Scientist: The target is the DAC domain of the DNA integrity scanning protein DisA from Clostridioides difficile: NKNMLYALKMISPGTPLRLGLNNVLRAKTGGLIVIATNEDVMKIVDGGFAINAEYSPSYLYELAKMDGAIVLSGDVKKILFANAQLIPDYFIETSETGTRHRTAERVAKQTGAIVIGISQRRNVITVYRGNEKYVVEDISK

The starting antibody Fv, with heavy (HC) and light (LC) chains each numbered sequentially, is: VH: QITLKESGPTLVKPTQTLTLTCTFSGFSLTTPGMIVSWIRQPPGKALEWLALISSSDKKLNNPSLKSRLTVTKDTSKNQVVLTMTNMDPVDTATYYCARLRYDGTFDYWGQGTLVTVSS VL: DIQMTQSPSSLSTSVGDRVTITCRASQGISDYLAWYQQKPGKAPKLLIYEVSKLQSGVASRFSGSGSGTDFTFTISSLQPEDVATYFCQQYLTKLLTFGQGTKLEIK

A model of the two together, with the target as the first chain:
Amino acid sequence: NKNMLYALKMISPGTPLRLGLNNVLRAKTGGLIVIATNEDVMKIVDGGFAINAEYSPSYLYELAKMDGAIVLSGDVKKILFANAQLIPDYFIETSETGTRHRTAERVAKQTGAIVIGISQRRNVITVYRGNEKYVVEDISK
Amino acid sequence: QITLKESGPTLVKPTQTLTLTCTFSGFSLTTPGMIVSWIRQPPGKALEWLALISSSDKKLNNPSLKSRLTVTKDTSKNQVVLTMTNMDPVDTATYYCARLRYDGTFDYWGQGTLVTVSS
Amino acid sequence: DIQMTQSPSSLSTSVGDRVTITCRASQGISDYLAWYQQKPGKAPKLLIYEVSKLQSGVASRFSGSGSGTDFTFTISSLQPEDVATYFCQQYLTKLLTFGQGTKLEIK
Repeated sequence: NKNMLYALKMISPGTPLRLGLNNVLRAKTGGLIVIATNEDVMKIVDGGFAINAEYSPSYLYELAKMDGAIVLSGDVKKILFANAQLIPDYFIETSETGTRHRTAERVAKQTGAIVIGISQRRNVITVYRGNEKYVVEDISK
Repeated sequence: QITLKESGPTLVKPTQTLTLTCTFSGFSLTTPGMIVSWIRQPPGKALEWLALISSSDKKLNNPSLKSRLTVTKDTSKNQVVLTMTNMDPVDTATYYCARLRYDGTFDYWGQGTLVTVSS
Repeated sequence: DIQMTQSPSSLSTSVGDRVTITCRASQGISDYLAWYQQKPGKAPKLLIYEVSKLQSGVASRFSGSGSGTDFTFTISSLQPEDVATYFCQQYLTKLLTFGQGTKLEIK
């Protein structure tokens, strides 16, 4: 329970991560962001561009225009990779309907890490951690 | 270079058991997340997925053929084996093995082997 | 069980022409749609996944579009080497299913 509360705190209104996520939403590009809270995350990351730059909302926005995932450090202070392919276990069940969000749910279940999917179609941000999922209300505020 | 190749009998009689071997190179079933699958194509008809096995020894069979299909692997030989019991003329097809990507698509295929089941 | 239906079953056209093949799913499959090319006597080759993403090494004249239940595969300018049968595949469910194929020939 504290794991999801920690994730939700990271994306509270006004936080640097939330500002970046809002920028991606408004760009209507969609997004897939993984916070590497443990070493299991890097075991399922393939390819991508090593960025190794300080996190900023504007960098997140620009990098999310590429296909694939953006991998952030566990403390969300660095952008580690962009355009990364996430390779979760094929057998992990998911209730999601799109490939981006299905991948996000599987990665979260497999690694226990925080994974964020941004749906341009639904205009929402979804946070996955372990077997838990939380849809961030976007327009009602 | 990733390759897969099917081998086994090309002619079987009705009721006999078919055993096919897929030998592959360029990847290994010791690598986490690797999956090899069997697919068949009857003459002039759609491809039909049969079965798969993963590096972690997880298996799935097409429910319509589940009791007839057994898939096993020998990771030291880079081989996957399909066994299909009680063959019938309707099972005449080209049999392929292929690598399944984590998303459910097939990125590398063998050339296929035609198996004829004649009474 | 998700049935995939392709149209047309065969198509004959000229080099340089635009080719369009459609694939319809019996229920919504979101973007879990792939296209394969199978040349005579050869194994299928993956061309497109996630409806519109080209597999590495695939020529840019191949493209895909659509969503939900209705999908389109396009060759912008037909080349002689494109003579083949083309198949769609759904992979939303683990019971993977394929379209019956569209045979493409050159006049």

Colleague: All structures and binding effects here are model predictions, so experiments might show something different.

Scientist: In CDR-L3, the backbone of LC L92 hydrogen-bonds to target R102. What would you expect LC L92F to do to binding strength, if anything?

Colleague: Probably nothing, by the prediction. The phenylalanine keeps that bond, which needs no particular side chain, and its ring finds no new contact. The starting design remains the reference, the best design so far.

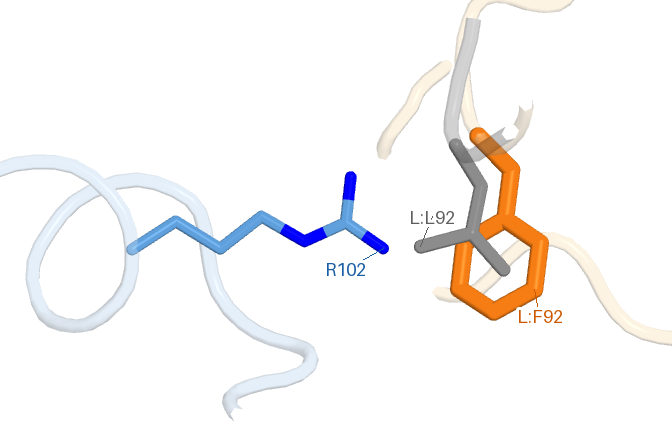
LC L92F beside target R102, with the old side chain gray, the new one orange and target residues blue. These views use one predicted model apiece and draw its polar contacts as dashes; the text goes by what most predictions agree on, which may be fewer bonds.

Scientist: HC Y102, in CDR-H3, lies against target Q85, I87 and P88. What does HC Y102L do to affinity?

Colleague: It lowers the predicted affinity. Leucine touches target I87 and Y90 but leaves Q85 and P88, and the LC loses some contact with target T97 and T99. A branched side chain probably covers this loop less well than a flat ring.

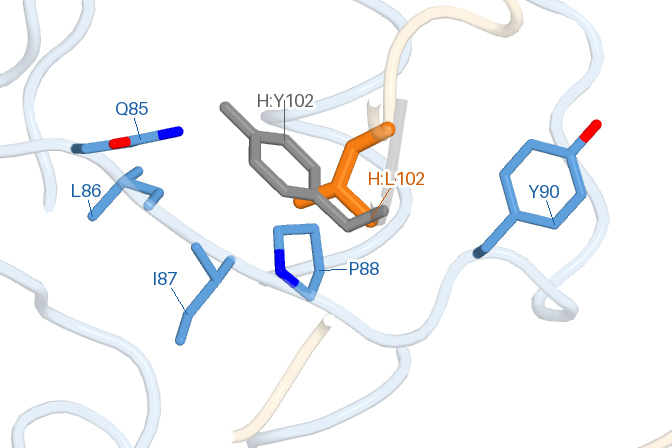
HC Y102L with target Q85, I87, P88 and Y90.

Scientist: Is HC Y102F, at that same loop contact, harmful or helpful to the complex?

Colleague: Neither; it is predicted to be roughly neutral, so tyrosine stays. Phenylalanine preserves the packing against target Q85, I87 and P88, suggesting that the ring matters more than the hydroxyl in this design.

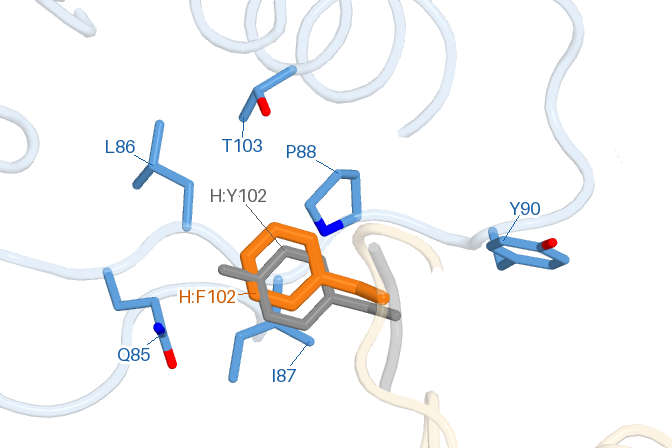
HC Y102F with target Q85, I87, P88, Y90 and T103.

Scientist: Next along CDR-H3, HC D103 only grazes target Y90. Would HC D103P bind any differently from the reference?

Colleague: Yes, more strongly in the model, and this variant becomes the reference. Proline itself just brushes target Y90 and T99. Its neighbour HC Y102, however, now rests against target Y90 and T103 and hydrogen-bonds to T103, while LC S30 loses its bond to the target T97 backbone. Proline restricts backbone rotation, so it may hold the tyrosine in a more useful position.

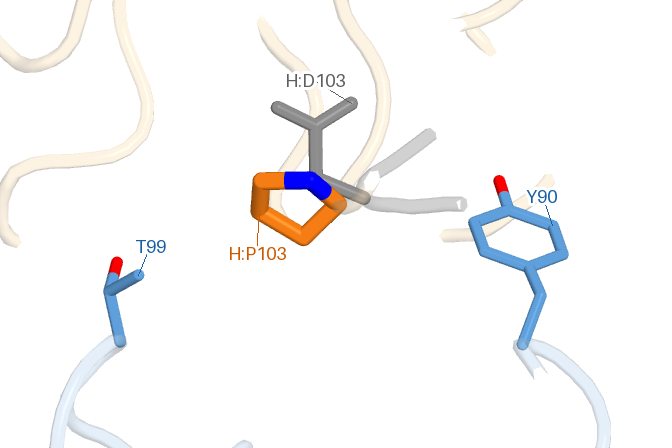
HC D103P with target Y90 and T99.

Scientist: HC I35, in CDR-H1, sits against target Y90. Suppose I claim that the HC I35T variant and the reference bind about equally. True or false?

Colleague: False; the variant is predicted to bind worse. Threonine makes no lasting target contact, HC Y102 comes off target Y90, and the salt bridge from HC K58 to target D89 disappears. Threonine is probably too small and polar to support the Y90 ring.

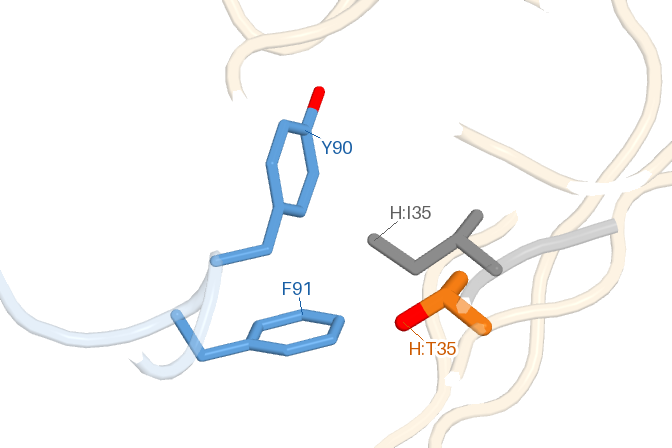
HC I35T with target Y90 and F91.

Scientist: Does HC I35Q, replacing the same isoleucine against target Y90, improve binding?

Colleague: No, computed binding is worse. Glutamine does reach target Y90, but contacts shift around it: HC R101 gains a salt bridge to target D46, HC K58 loses its own to target D89, and LC Y32 loses bonds to the target backbone. Taken with threonine, this suggests that the position needs a nonpolar side chain, and reach alone is insufficient.

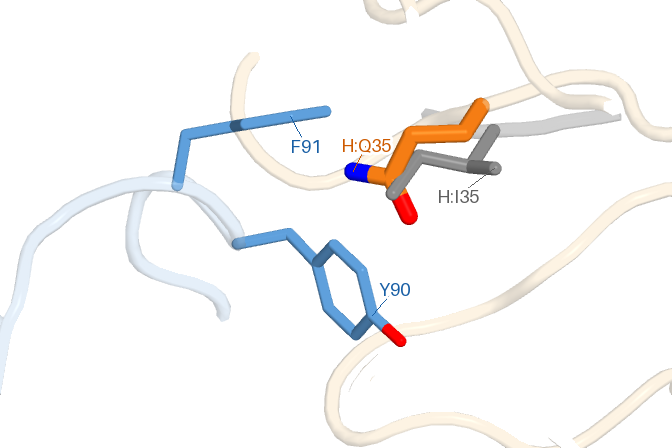
HC I35Q with target Y90 and F91.

Scientist: HC P32, also in CDR-H1, has only a glancing contact with target K43. What would you expect from HC P32Y?

Colleague: Probably no change in modelled binding, so proline stays. Tyrosine lies against target I44 and Q110 and hydrogen-bonds to Q110. The contacts don't explain why these additions bring no gain.

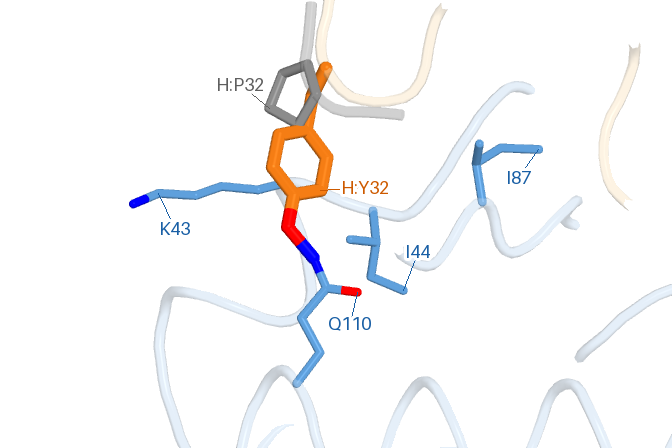
HC P32Y with target K43, I44, I87 and Q110.

Scientist: LC K94, in CDR-L3, leans on target Y90 and hydrogen-bonds to its backbone, close to the like charge of target R106. What does LC K94N do to affinity?

Colleague: Predicted affinity falls. Asparagine still touches and hydrogen-bonds to target Y90, but the bond to the backbone is gone. Lysine's reach to that backbone may be worth more than relief from charge repulsion.

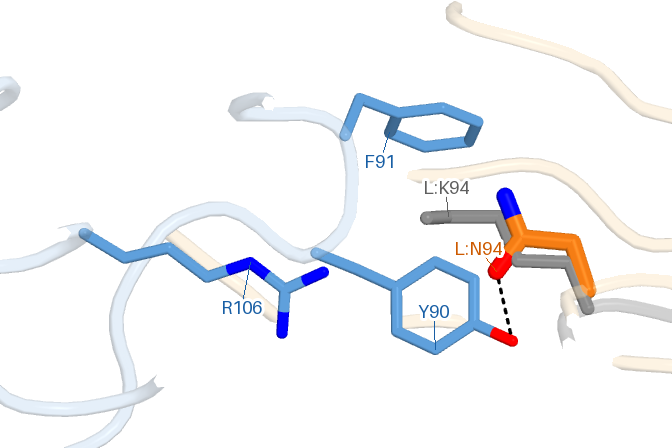
LC K94N with target Y90, F91 and R106.

Scientist: HC G104, in CDR-H3, scarcely meets target Y90. Is HC G104Q harmful or helpful?

Colleague: Harmful, according to the prediction. Glutamine settles against target Y90, but HC I35 and HC L100 both lose their hold on that residue, and polar contacts rearrange. The added side chain seems to displace better packing partners.

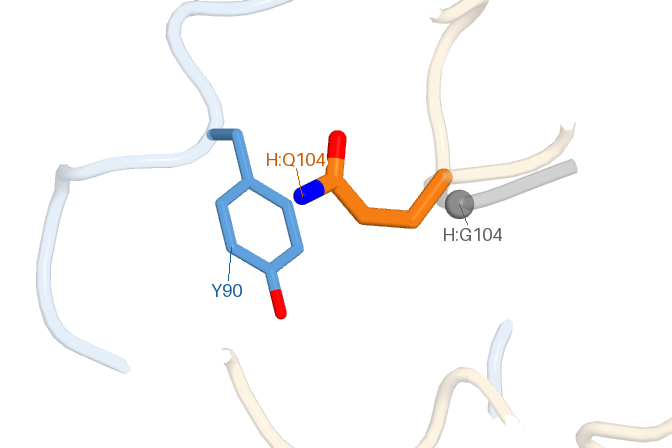
HC G104Q with target Y90.

Scientist: Back to LC K94, with its packing and backbone bond at target Y90. Would LC K94I bind any differently from the reference?

Colleague: Yes, far more weakly in the model. Isoleucine hardly reaches target Y90, and LC Y32 loses its bond to the target G98 backbone. Both replacements for this lysine give up the Y90 backbone bond. Isoleucine also gives up most of the packing and has no polar group to offer, which may explain the larger loss.

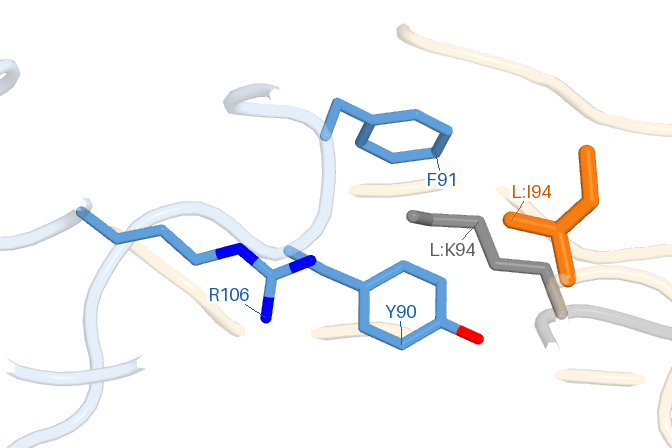
LC K94I with target Y90, F91 and R106.

Scientist: The reference now carries HC P103, and LC L92 still makes its backbone bond to target R102. True or false: with LC L92F added here, the variant and the reference bind about equally?

Colleague: False; the variant is predicted to bind better and becomes the reference. The backbone bond survives, and the ring now lies against target T97 and R102, although LC K53 loses its packing with target D67. The same substitution is neutral in the starting design, so HC P103 may shift the interface enough to bring this surface within the ring's reach.

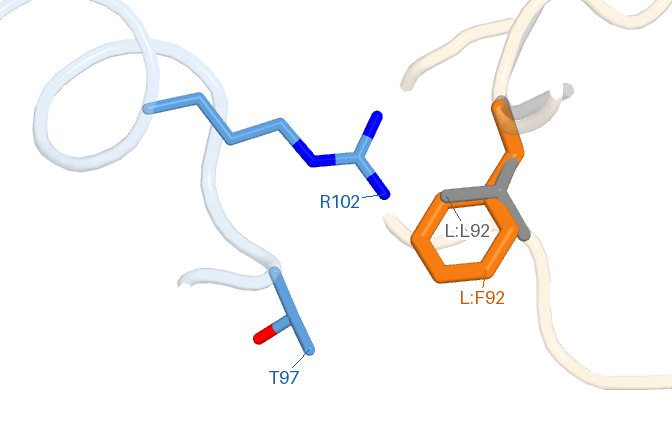
LC L92F with target T97 and R102.

Scientist: HC P103 itself only skims target Y90. Does HC P103G make the antibody bind better?

Colleague: No, it is predicted to bind worse, so proline stays. Glycine skims the same residue, but HC Y102 moves toward target Q85, losing its packing with P88 and Y90 and its hydrogen bond to T103. That supports the idea that proline works by shaping the loop, which flexible glycine would do poorly.

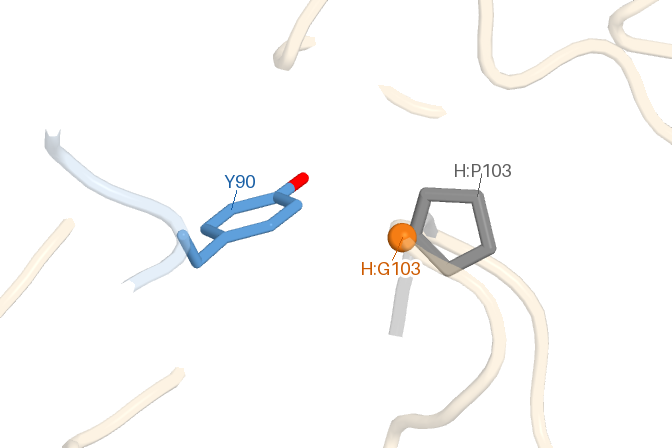
HC P103G with target Y90.

Scientist: LC Y32, in CDR-L1, contacts target G98, T99 and R102 and hydrogen-bonds to the backbone of G98 and T99. What would you expect LC Y32S to do?

Colleague: Probably strengthen binding, the model says, and this variant becomes the reference. Serine only brushes target T99 and R102, but its neighbours engage more closely. LC S30 now touches target T97 and bonds to its backbone, and LC D31 bonds to the target T99 backbone. Removing the bulky ring may let the whole CDR settle against this target loop.

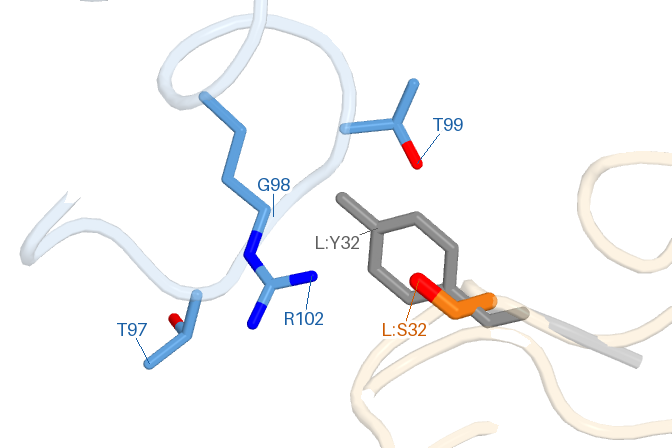
LC Y32S with target T97, G98, T99 and R102.

Scientist: HC G104 still makes just a faint contact with target Y90. What does HC G104K do to affinity?

Colleague: It lowers the computed affinity. Lysine finds no stable partner on the target, while HC P103 gains contact with target T99, so the contacts alone don't explain the loss. Since glutamine also does worse, the loop may need glycine's small size or backbone freedom here.

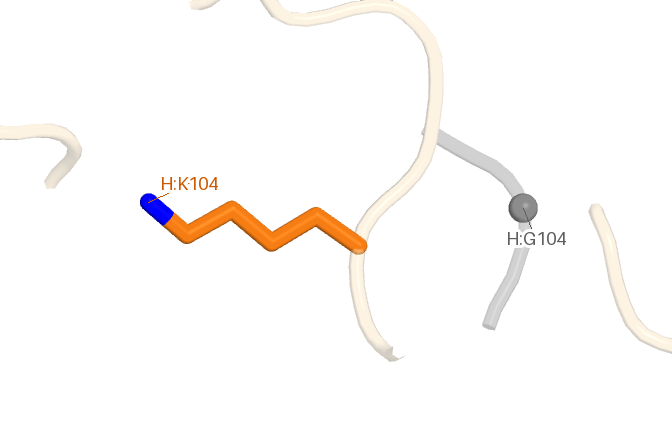
HC G104K, with the old binder laid onto the new pose and no target residue close enough to be drawn.

Scientist: HC R101, in CDR-H3, forms a salt bridge with target D46. Does HC R101Y harm or help the complex?

Colleague: Neither; the prediction is roughly neutral, and arginine stays. Tyrosine hydrogen-bonds to target D46 and rests against D46 and I87, while LC K94 picks up target F91. These contacts seem to offset the lost charge pair.

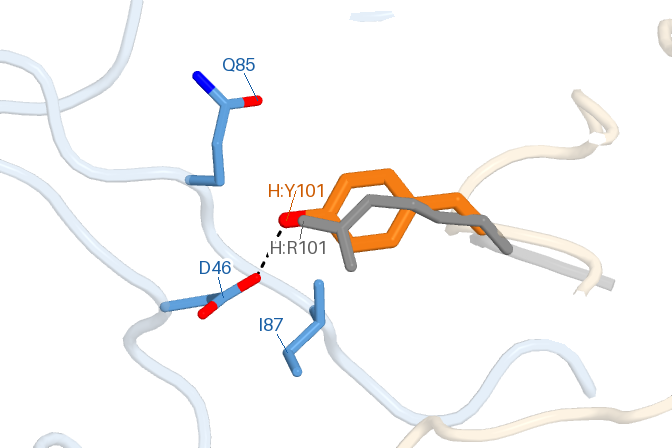
HC R101Y with target D46, Q85 and I87.

Scientist: HC S54, in CDR-H2, sits against target F91. Would HC S54N bind any differently from the reference?

Colleague: No, essentially no differently in the model, so serine stays. Asparagine keeps the contact with target F91. Elsewhere, HC L52 gains target Y90 and HC R101 loses its salt bridge to target D46. Either small polar side chain appears to fit beside the F91 ring.

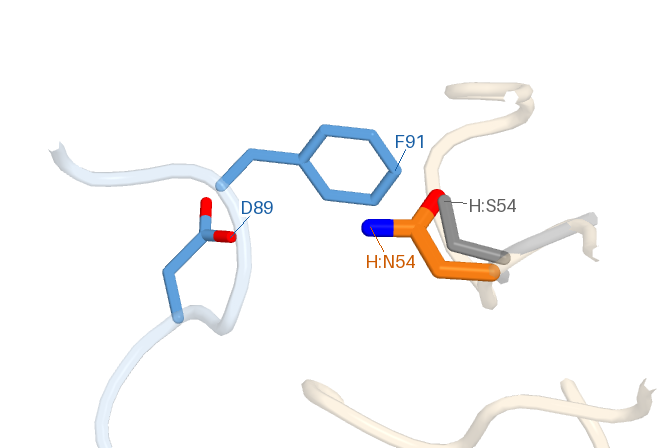
HC S54N with target D89 and F91.

Scientist: Which design is best overall?

Colleague: The one carrying HC D103P, LC L92F and LC Y32S. It is predicted to bind far better than the start, and its interface is modelled with confidence. Its sequence is: VH: QITLKESGPTLVKPTQTLTLTCTFSGFSLTTPGMIVSWIRQPPGKALEWLALISSSDKKLNNPSLKSRLTVTKDTSKNQVVLTMTNMDPVDTATYYCARLRYPGTFDYWGQGTLVTVSS VL: DIQMTQSPSSLSTSVGDRVTITCRASQGISDSLAWYQQKPGKAPKLLIYEVSKLQSGVASRFSGSGSGTDFTFTISSLQPEDVATYFCQQYFTKLLTFGQGTKLEIK

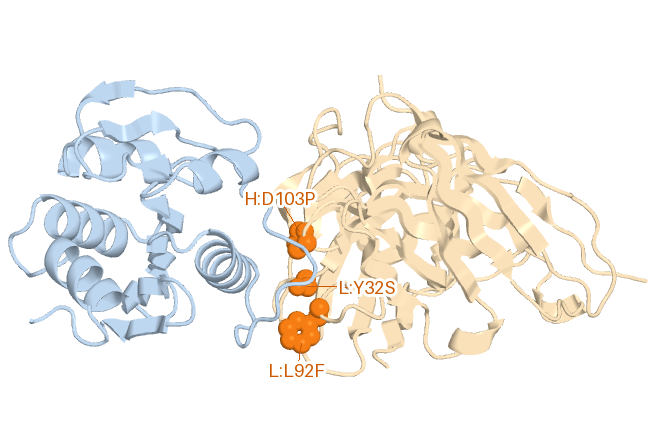
The whole final complex, with the target pale blue, the binder pale orange and the side chains that differ from the start as orange spheres.

Scientist: What does this target want from a binder?

Colleague: The predictions favor largely nonpolar packing around target Y90 and F91. HC I35 and L100 support Y90, while HC L52, S54, K58 and L60 surround F91. They also favor lysine at LC 94, reaching the target Y90 backbone despite the nearby positive charge.

In CDR-H3, they favor an aromatic ring at HC 102, followed by proline and glycine. In the best design, that tyrosine spans target I87, P88, Y90, T103 and R106, hydrogen-bonding to T103 and R106. Along target T97 to R102, they favor phenylalanine at LC 92 once HC P103 is present, and a small serine at LC 32, with LC S30 and D31 bonding to the target backbone. HC 32, 54 and 101 tolerate the alternatives tried.

The predictions argue against polar replacements at HC 35, leucine at HC 102, glycine at HC 103, long side chains at HC 104 and replacing LC K94, especially with isoleucine. They suggest judging each substitution by what happens to its neighbours as well as by what it touches.